# A nanobody against a Flavobacterium DUF86 protein

An exposed phenylalanine sits on a helix of the target, a DUF86 domain-containing protein from Flavobacterium, where the starting nanobody meets it with both CDR2 and CDR3. Numbering is sequential along each chain rather than following an antibody scheme.

Target sequence: MKTEKHKIYCCHILEAIDKLELVASTTTREEFLGDWLKQDAVLKNFIVIGEAISQIDEEIKQKFPNVDWRGAKSMRNFIVHEYFSVDNNFVWETIFETIPIFKIQINEILNSFE

Starting nanobody: QGQLVESGGGLVQPGGSLRLSCADAGSITFVDSMAWYRQAPGKERELVARIYIVSRTNYADFVKGRFTISRDNAKSTLYLQMNSLKPEDTAMYYCARSNALSNNSLAYWGQGTRVTVSA

All structures and binding effects here are computed estimates, which only experiments could confirm. Each mutant is built on the best design so far, called the baseline, and compared with it. Mutations are always in the nanobody.

## CDR1 and CDR2 on the helices

The first mutant has leucine in place of both Phe30 and Val54. Phe30 in CDR1 lies against target Asp68, Gly71, Ala72, Met75, Thr94 and Thr98, while Val54 in CDR2 touches target Glu97. The mutant scores far below the baseline. It has no reliable predicted pose, though leucine may cover the helices less well than a flat ring.

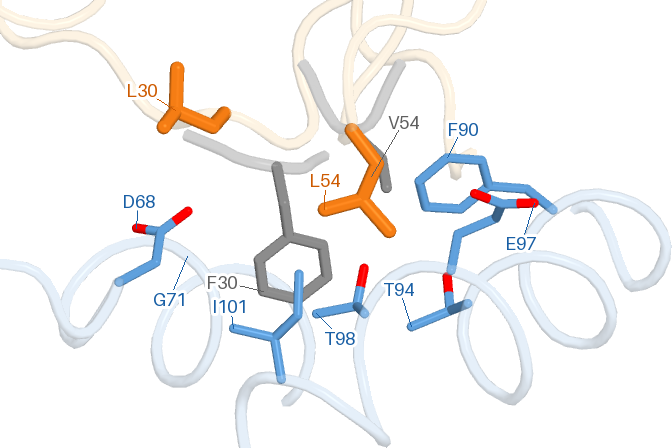
Leucine in place of Phe30 and Val54, overlaid on the baseline pose near target Asp68 and Glu97, with old side chains gray, new ones orange and target residues blue. Throughout, dashed lines are the polar contacts of just the one model drawn; some don't hold up in repeat predictions, and the text doesn't count them.

Leucine in place of Phe30 is next paired with tyrosine in place of Val54, altering the same contacts. This also scores far below the baseline. Its placement is uncertain, and the shared Leu30 is a suspect, although neither pair isolates it.

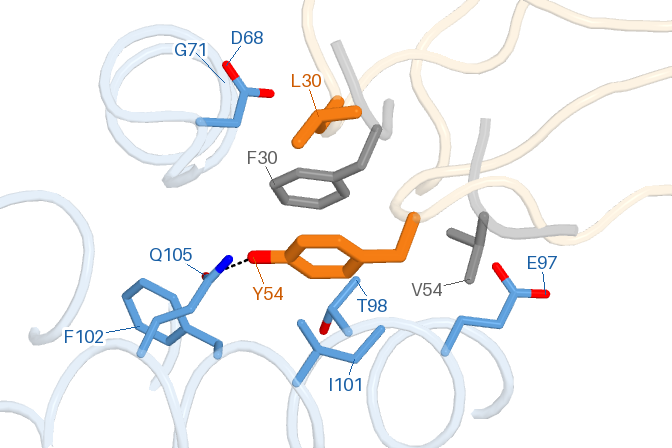
Leucine in place of Phe30 and tyrosine in place of Val54, near target Asp68, Glu97 and Ile101.

## CDR3 and the target loop around Ser85

Aspartate in place of Asn103 changes a residue that hydrogen-bonds to the backbone of target Ser85 and Val86 and rests on Asp87. The result scores below the baseline. No dependable pose emerges, but repulsion from target Asp87 is a plausible cause.

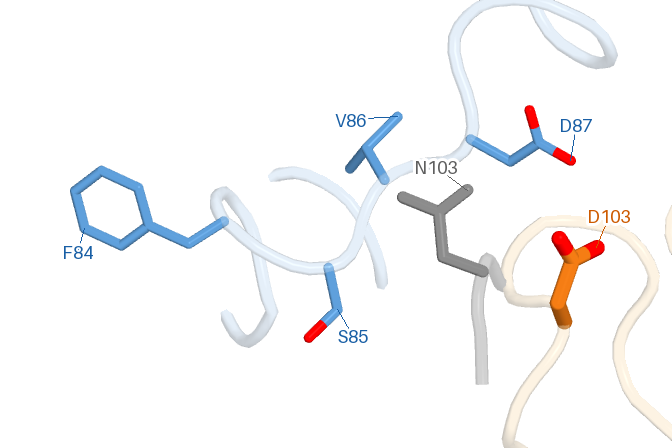
Aspartate in place of Asn103, beside target Ser85, Val86 and Asp87.

Arginine in place of Asn103, on that same loop, comes with leucine in place of Val31, which touches target Met75. The pair scores above the baseline and is carried forward. Leu31 now also reaches target Ser74 and Phe90, and Arg103 keeps the loop contacts while adding a hydrogen bond to the backbone of target Phe84. Longer reach at either position could explain the gain.

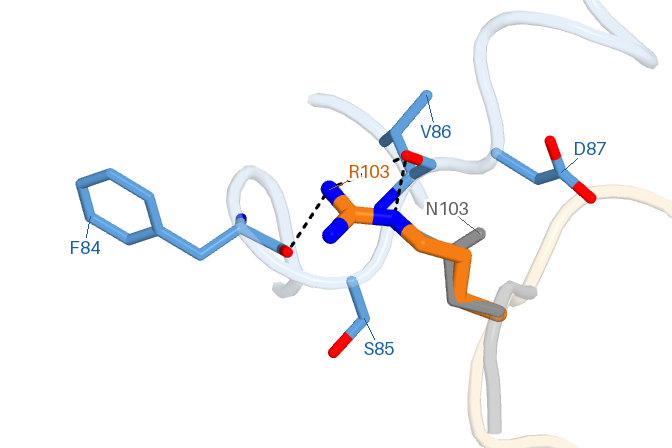
Arginine in place of Asn103, beside target Phe84, Ser85, Val86 and Asp87.

Histidine in place of Leu101 is combined with asparagine in place of the loop-binding Arg103. Leu101 nestles among target Met75, Phe78 and Phe90 and pairs its backbone with that of Asp87. The mutant scores far below the baseline and cannot be placed reliably. A polar ring probably suits this greasy patch poorly, though losing arginine may contribute.

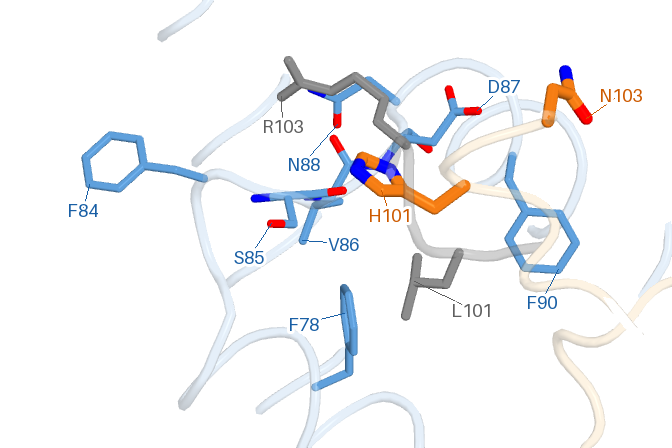
Histidine in place of Leu101 and asparagine in place of Arg103, overlaid on the baseline pose near target Phe78, Ser85 and Phe90.

Serine goes in place of both Arg103 and Asn104, each of which hydrogen-bonds to target Ser85. Together they score far below the baseline. Ser103 still bonds to target Ser85 but loses Phe84, Val86 and Asp87, and Ser104 makes no lasting contact. The short side chains seem to hold less of the loop.

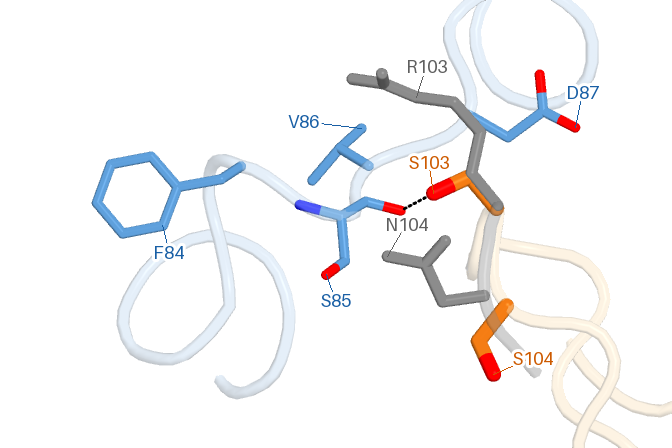
Serine in place of Arg103 and Asn104, beside target Phe84 through Asp87.

Arginine in place of Leu101 changes only the residue facing target Met75, Phe78 and Phe90. It scores far below the baseline. No trustworthy pose results, and the likely cost is forcing a charge into a hydrophobic patch.

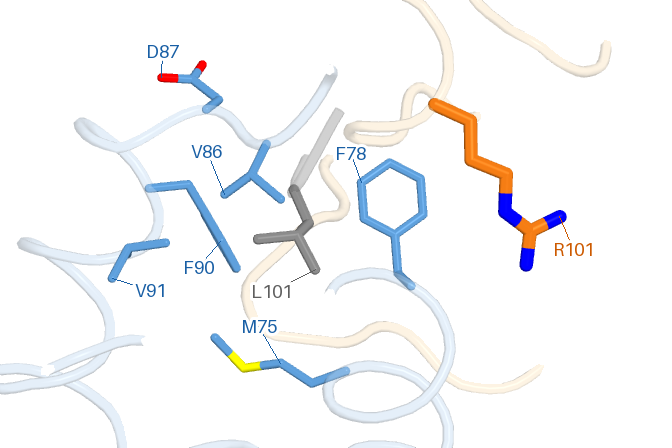
Arginine in place of Leu101, overlaid on the baseline pose near target Met75, Phe78 and Phe90.

## The glutamates at the rim

The next mutation is arginine in place of Tyr52, which has no stable target contact in the current baseline. It scores above the baseline and is kept. Arg52 forms a salt bridge with target Glu93, the probable source of the gain. Nearby, nanobody Ile53 settles against target Phe90, Glu93 and Glu97, while nanobody Val54 loses its packing on Glu97.

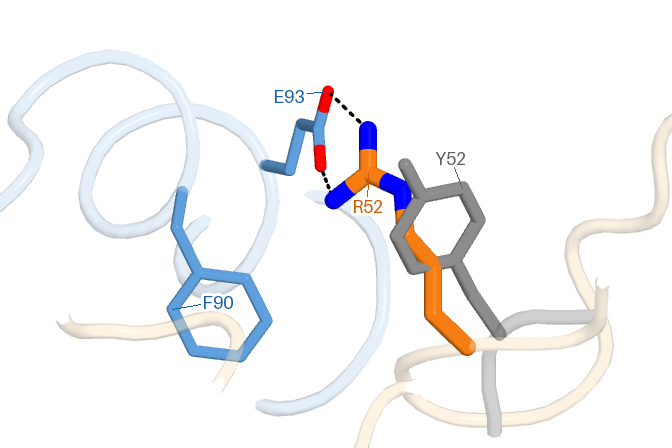
Arginine in place of Tyr52, near target Phe90 and Glu93.

Glycine in place of Ile53 removes that newly settled side chain, and arginine in place of Ser102 alters a contact with target Phe78. This mutant scores above the baseline and replaces it. Arg102 stays on target Phe78 and adds a salt bridge to Glu82. Gly53 only grazes the target, and its neighbor Val54 gains target Thr98. The charge pair is an appealing explanation, but a resettled CDR2 could also matter.

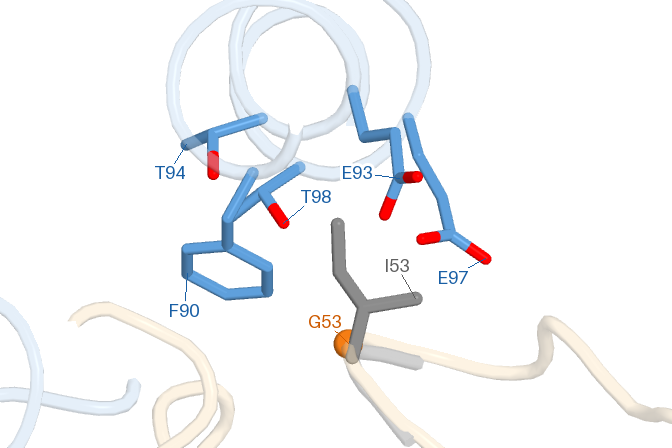
Glycine in place of Ile53, near target Phe90, Glu93 and Glu97.

## The helical face and its edges

Serine in place of Phe30 is paired with tyrosine in place of Ser55. Phe30 now covers target Asp68, Gly71, Met75, Phe90 and Thr98, whereas Ser55 just brushes target Glu97. The pair scores far below the baseline. Ser30 makes only a hydrogen bond to target Asp68. Tyr55 touches target Ile101 and bonds through its backbone to Glu97, apparently too little to offset the missing ring.

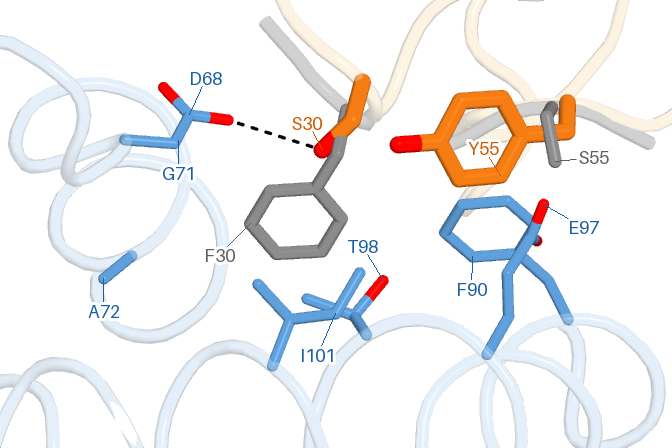
Serine in place of Phe30 and tyrosine in place of Ser55, near target Asp68, Glu97 and Ile101.

Alanine in place of Val54 trims a residue touching target Glu97, Thr98 and Ile101, while tyrosine in place of Arg103 changes the contact with target Phe84 through Asp87. The mutant scores about level with the baseline and is not carried forward. Ala54 touches only target Glu97, and Tyr103 retains the backbone pairing with target Ser85 and the packing on Asp87. The contacts do not explain why the losses cost so little.

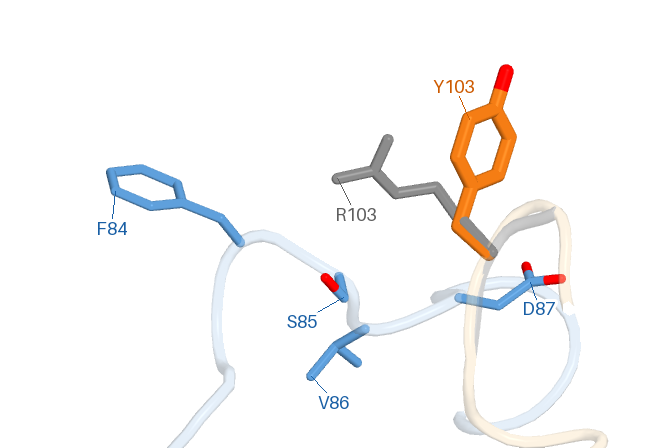
Tyrosine in place of Arg103, beside target Ser85 and Asp87.

Lysine in place of Leu31, which rests on target Ser74, Met75 and Phe90, accompanies leucine in place of Arg103 at the target loop. This scores far below the baseline. Lys31 loses target Met75, while Leu103 keeps the same contacts as the tolerated Tyr103. That points to lysine beside the hydrophobic patch as the likelier cause.

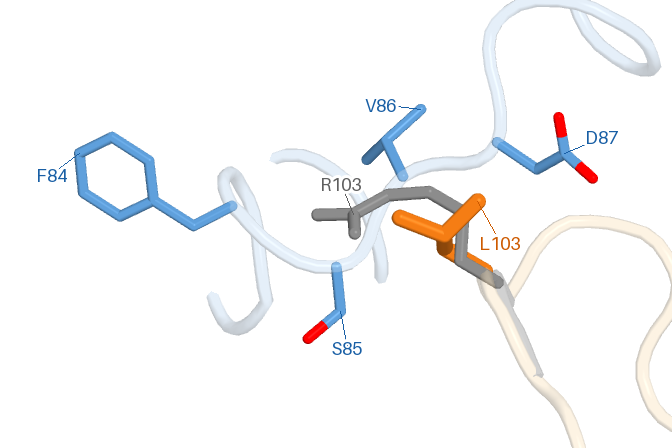
Leucine in place of Arg103, beside target Ser85 and Asp87.

Leucine in place of Phe30, the ring spanning target Gly71, Met75, Phe90 and Thr98, now appears alone. It scores below the baseline. Leu30 contacts only target Asp68, though nanobody Leu31 picks up Gly71. Hydrophobicity without the ring's size and shape seems insufficient here.

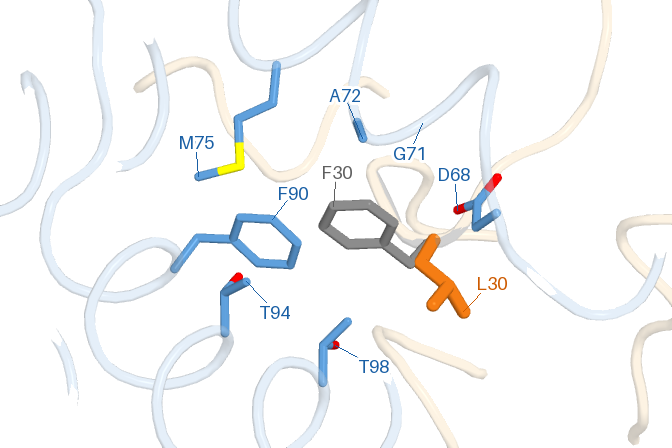
Leucine in place of Phe30, near target Asp68, Gly71, Met75 and Phe90.

Isoleucine in place of Leu31 reshapes the contact with target Ser74, Met75 and Phe90, and tyrosine in place of Asn99 enlarges a residue that skims target Phe78. The combination scores far below the baseline. Tyr99 lies against target Phe78, but Ile31 loses target Met75, and nanobody Ser27 no longer packs against target Arg70. Either isoleucine's branching or tyrosine's bulk might disturb the fit.

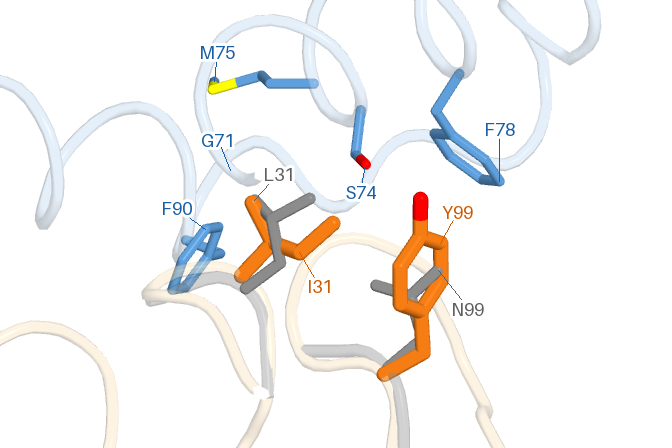
Isoleucine in place of Leu31 and tyrosine in place of Asn99, near target Met75, Phe78 and Phe90.

Isoleucine in place of Thr29, which touches target Arg70 and Gly71, comes with tryptophan in place of Arg102, the partner of target Phe78 and Glu82. The mutant scores far below the baseline, with no dependable pose. Tryptophan cannot form the salt bridge, which may account for part of the drop.

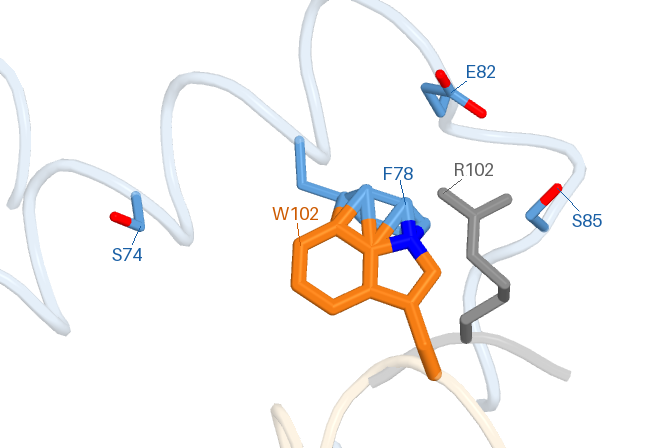
Tryptophan in place of Arg102, near target Ser74, Phe78 and Glu82.

Methionine in place of Leu31 and phenylalanine in place of Ala100 both alter residues lying against target Phe90. They score far below the baseline. The pose is unresolved, so crowding around that ring is only a possible reason.

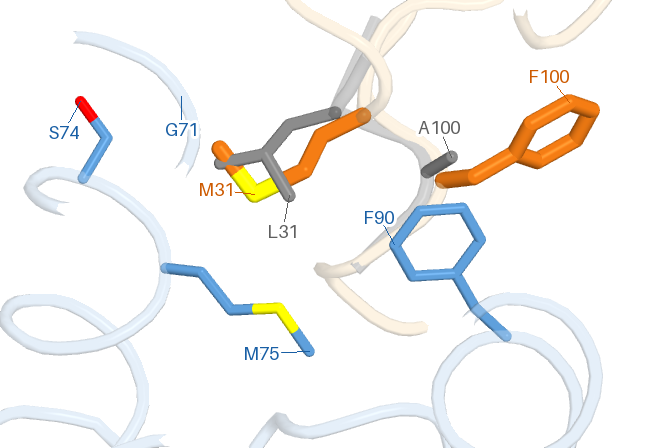
Methionine in place of Leu31 and phenylalanine in place of Ala100, near target Met75 and Phe90.

Tyrosine in place of Phe30 adds a hydroxyl to the ring on the helices, and histidine in place of Arg103 shortens the side chain on the target loop. This pair scores below the baseline. Tyr30 trades target Phe90 for Thr94, and His103 loses the bonds to target Phe84 and Val86. Since the Tyr103 mutant tolerates that loss, the hydroxyl may be the greater burden.

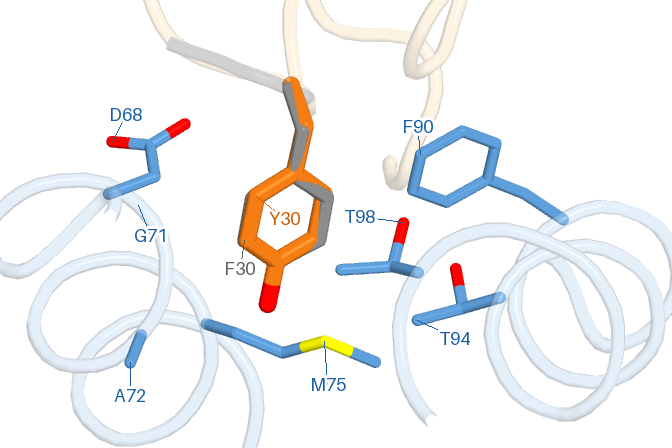
Tyrosine in place of Phe30, near target Met75, Phe90 and Thr94.

Tryptophan in place of Arg102, which contacts target Phe78 and Glu82, is then made on its own. It scores below the baseline. Trp102 keeps the packing but lacks the salt bridge, suggesting that charge is worth more here than aromatic surface. The steeper fall alongside Ile29 implies that this partner mutation has its own cost.

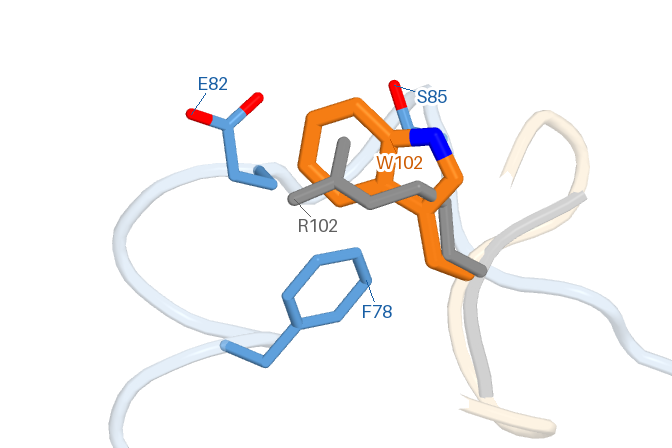
Tryptophan in place of Arg102, near target Phe78, Glu82 and Ser85.

## The whole interface

The best design has leucine in place of Val31, glycine in place of Ile53, and arginine in place of Tyr52, Ser102 and Asn103. It scores far above the starting nanobody, and its interface is predicted with confidence.

Best design: QGQLVESGGGLVQPGGSLRLSCADAGSITFLDSMAWYRQAPGKERELVARIRGVSRTNYADFVKGRFTISRDNAKSTLYLQMNSLKPEDTAMYYCARSNALRRNSLAYWGQGTRVTVSA

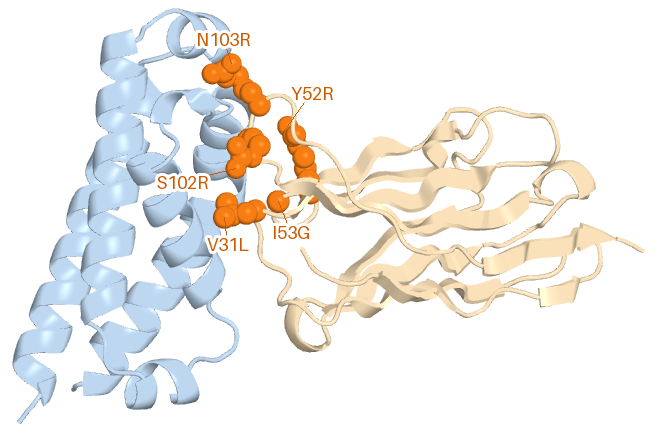
The whole complex, with the target pale blue, the nanobody pale orange and side chains that differ from the start as orange spheres.

The predictions favor a closely fitted hydrophobic center on target Met75, Phe78 and Phe90, supplied by nanobody Phe30, Leu31 and Leu101, with the small Ala100 alongside. At the rim they favor positive charge: nanobody Arg52 and Arg56 pair with target Glu93, and nanobody Arg102 with target Glu82.

Nanobody position 103 pairs its backbone with target Ser85 and allows some variety. Arginine adds hydrogen bonds there, yet tyrosine scores about the same when combined with Ala54.

The predictions disfavor charged or polar side chains in the hydrophobic center, loss of the ring at nanobody position 30, an acid facing target Asp87, and shortening nanobody positions 103 and 104 together to serine.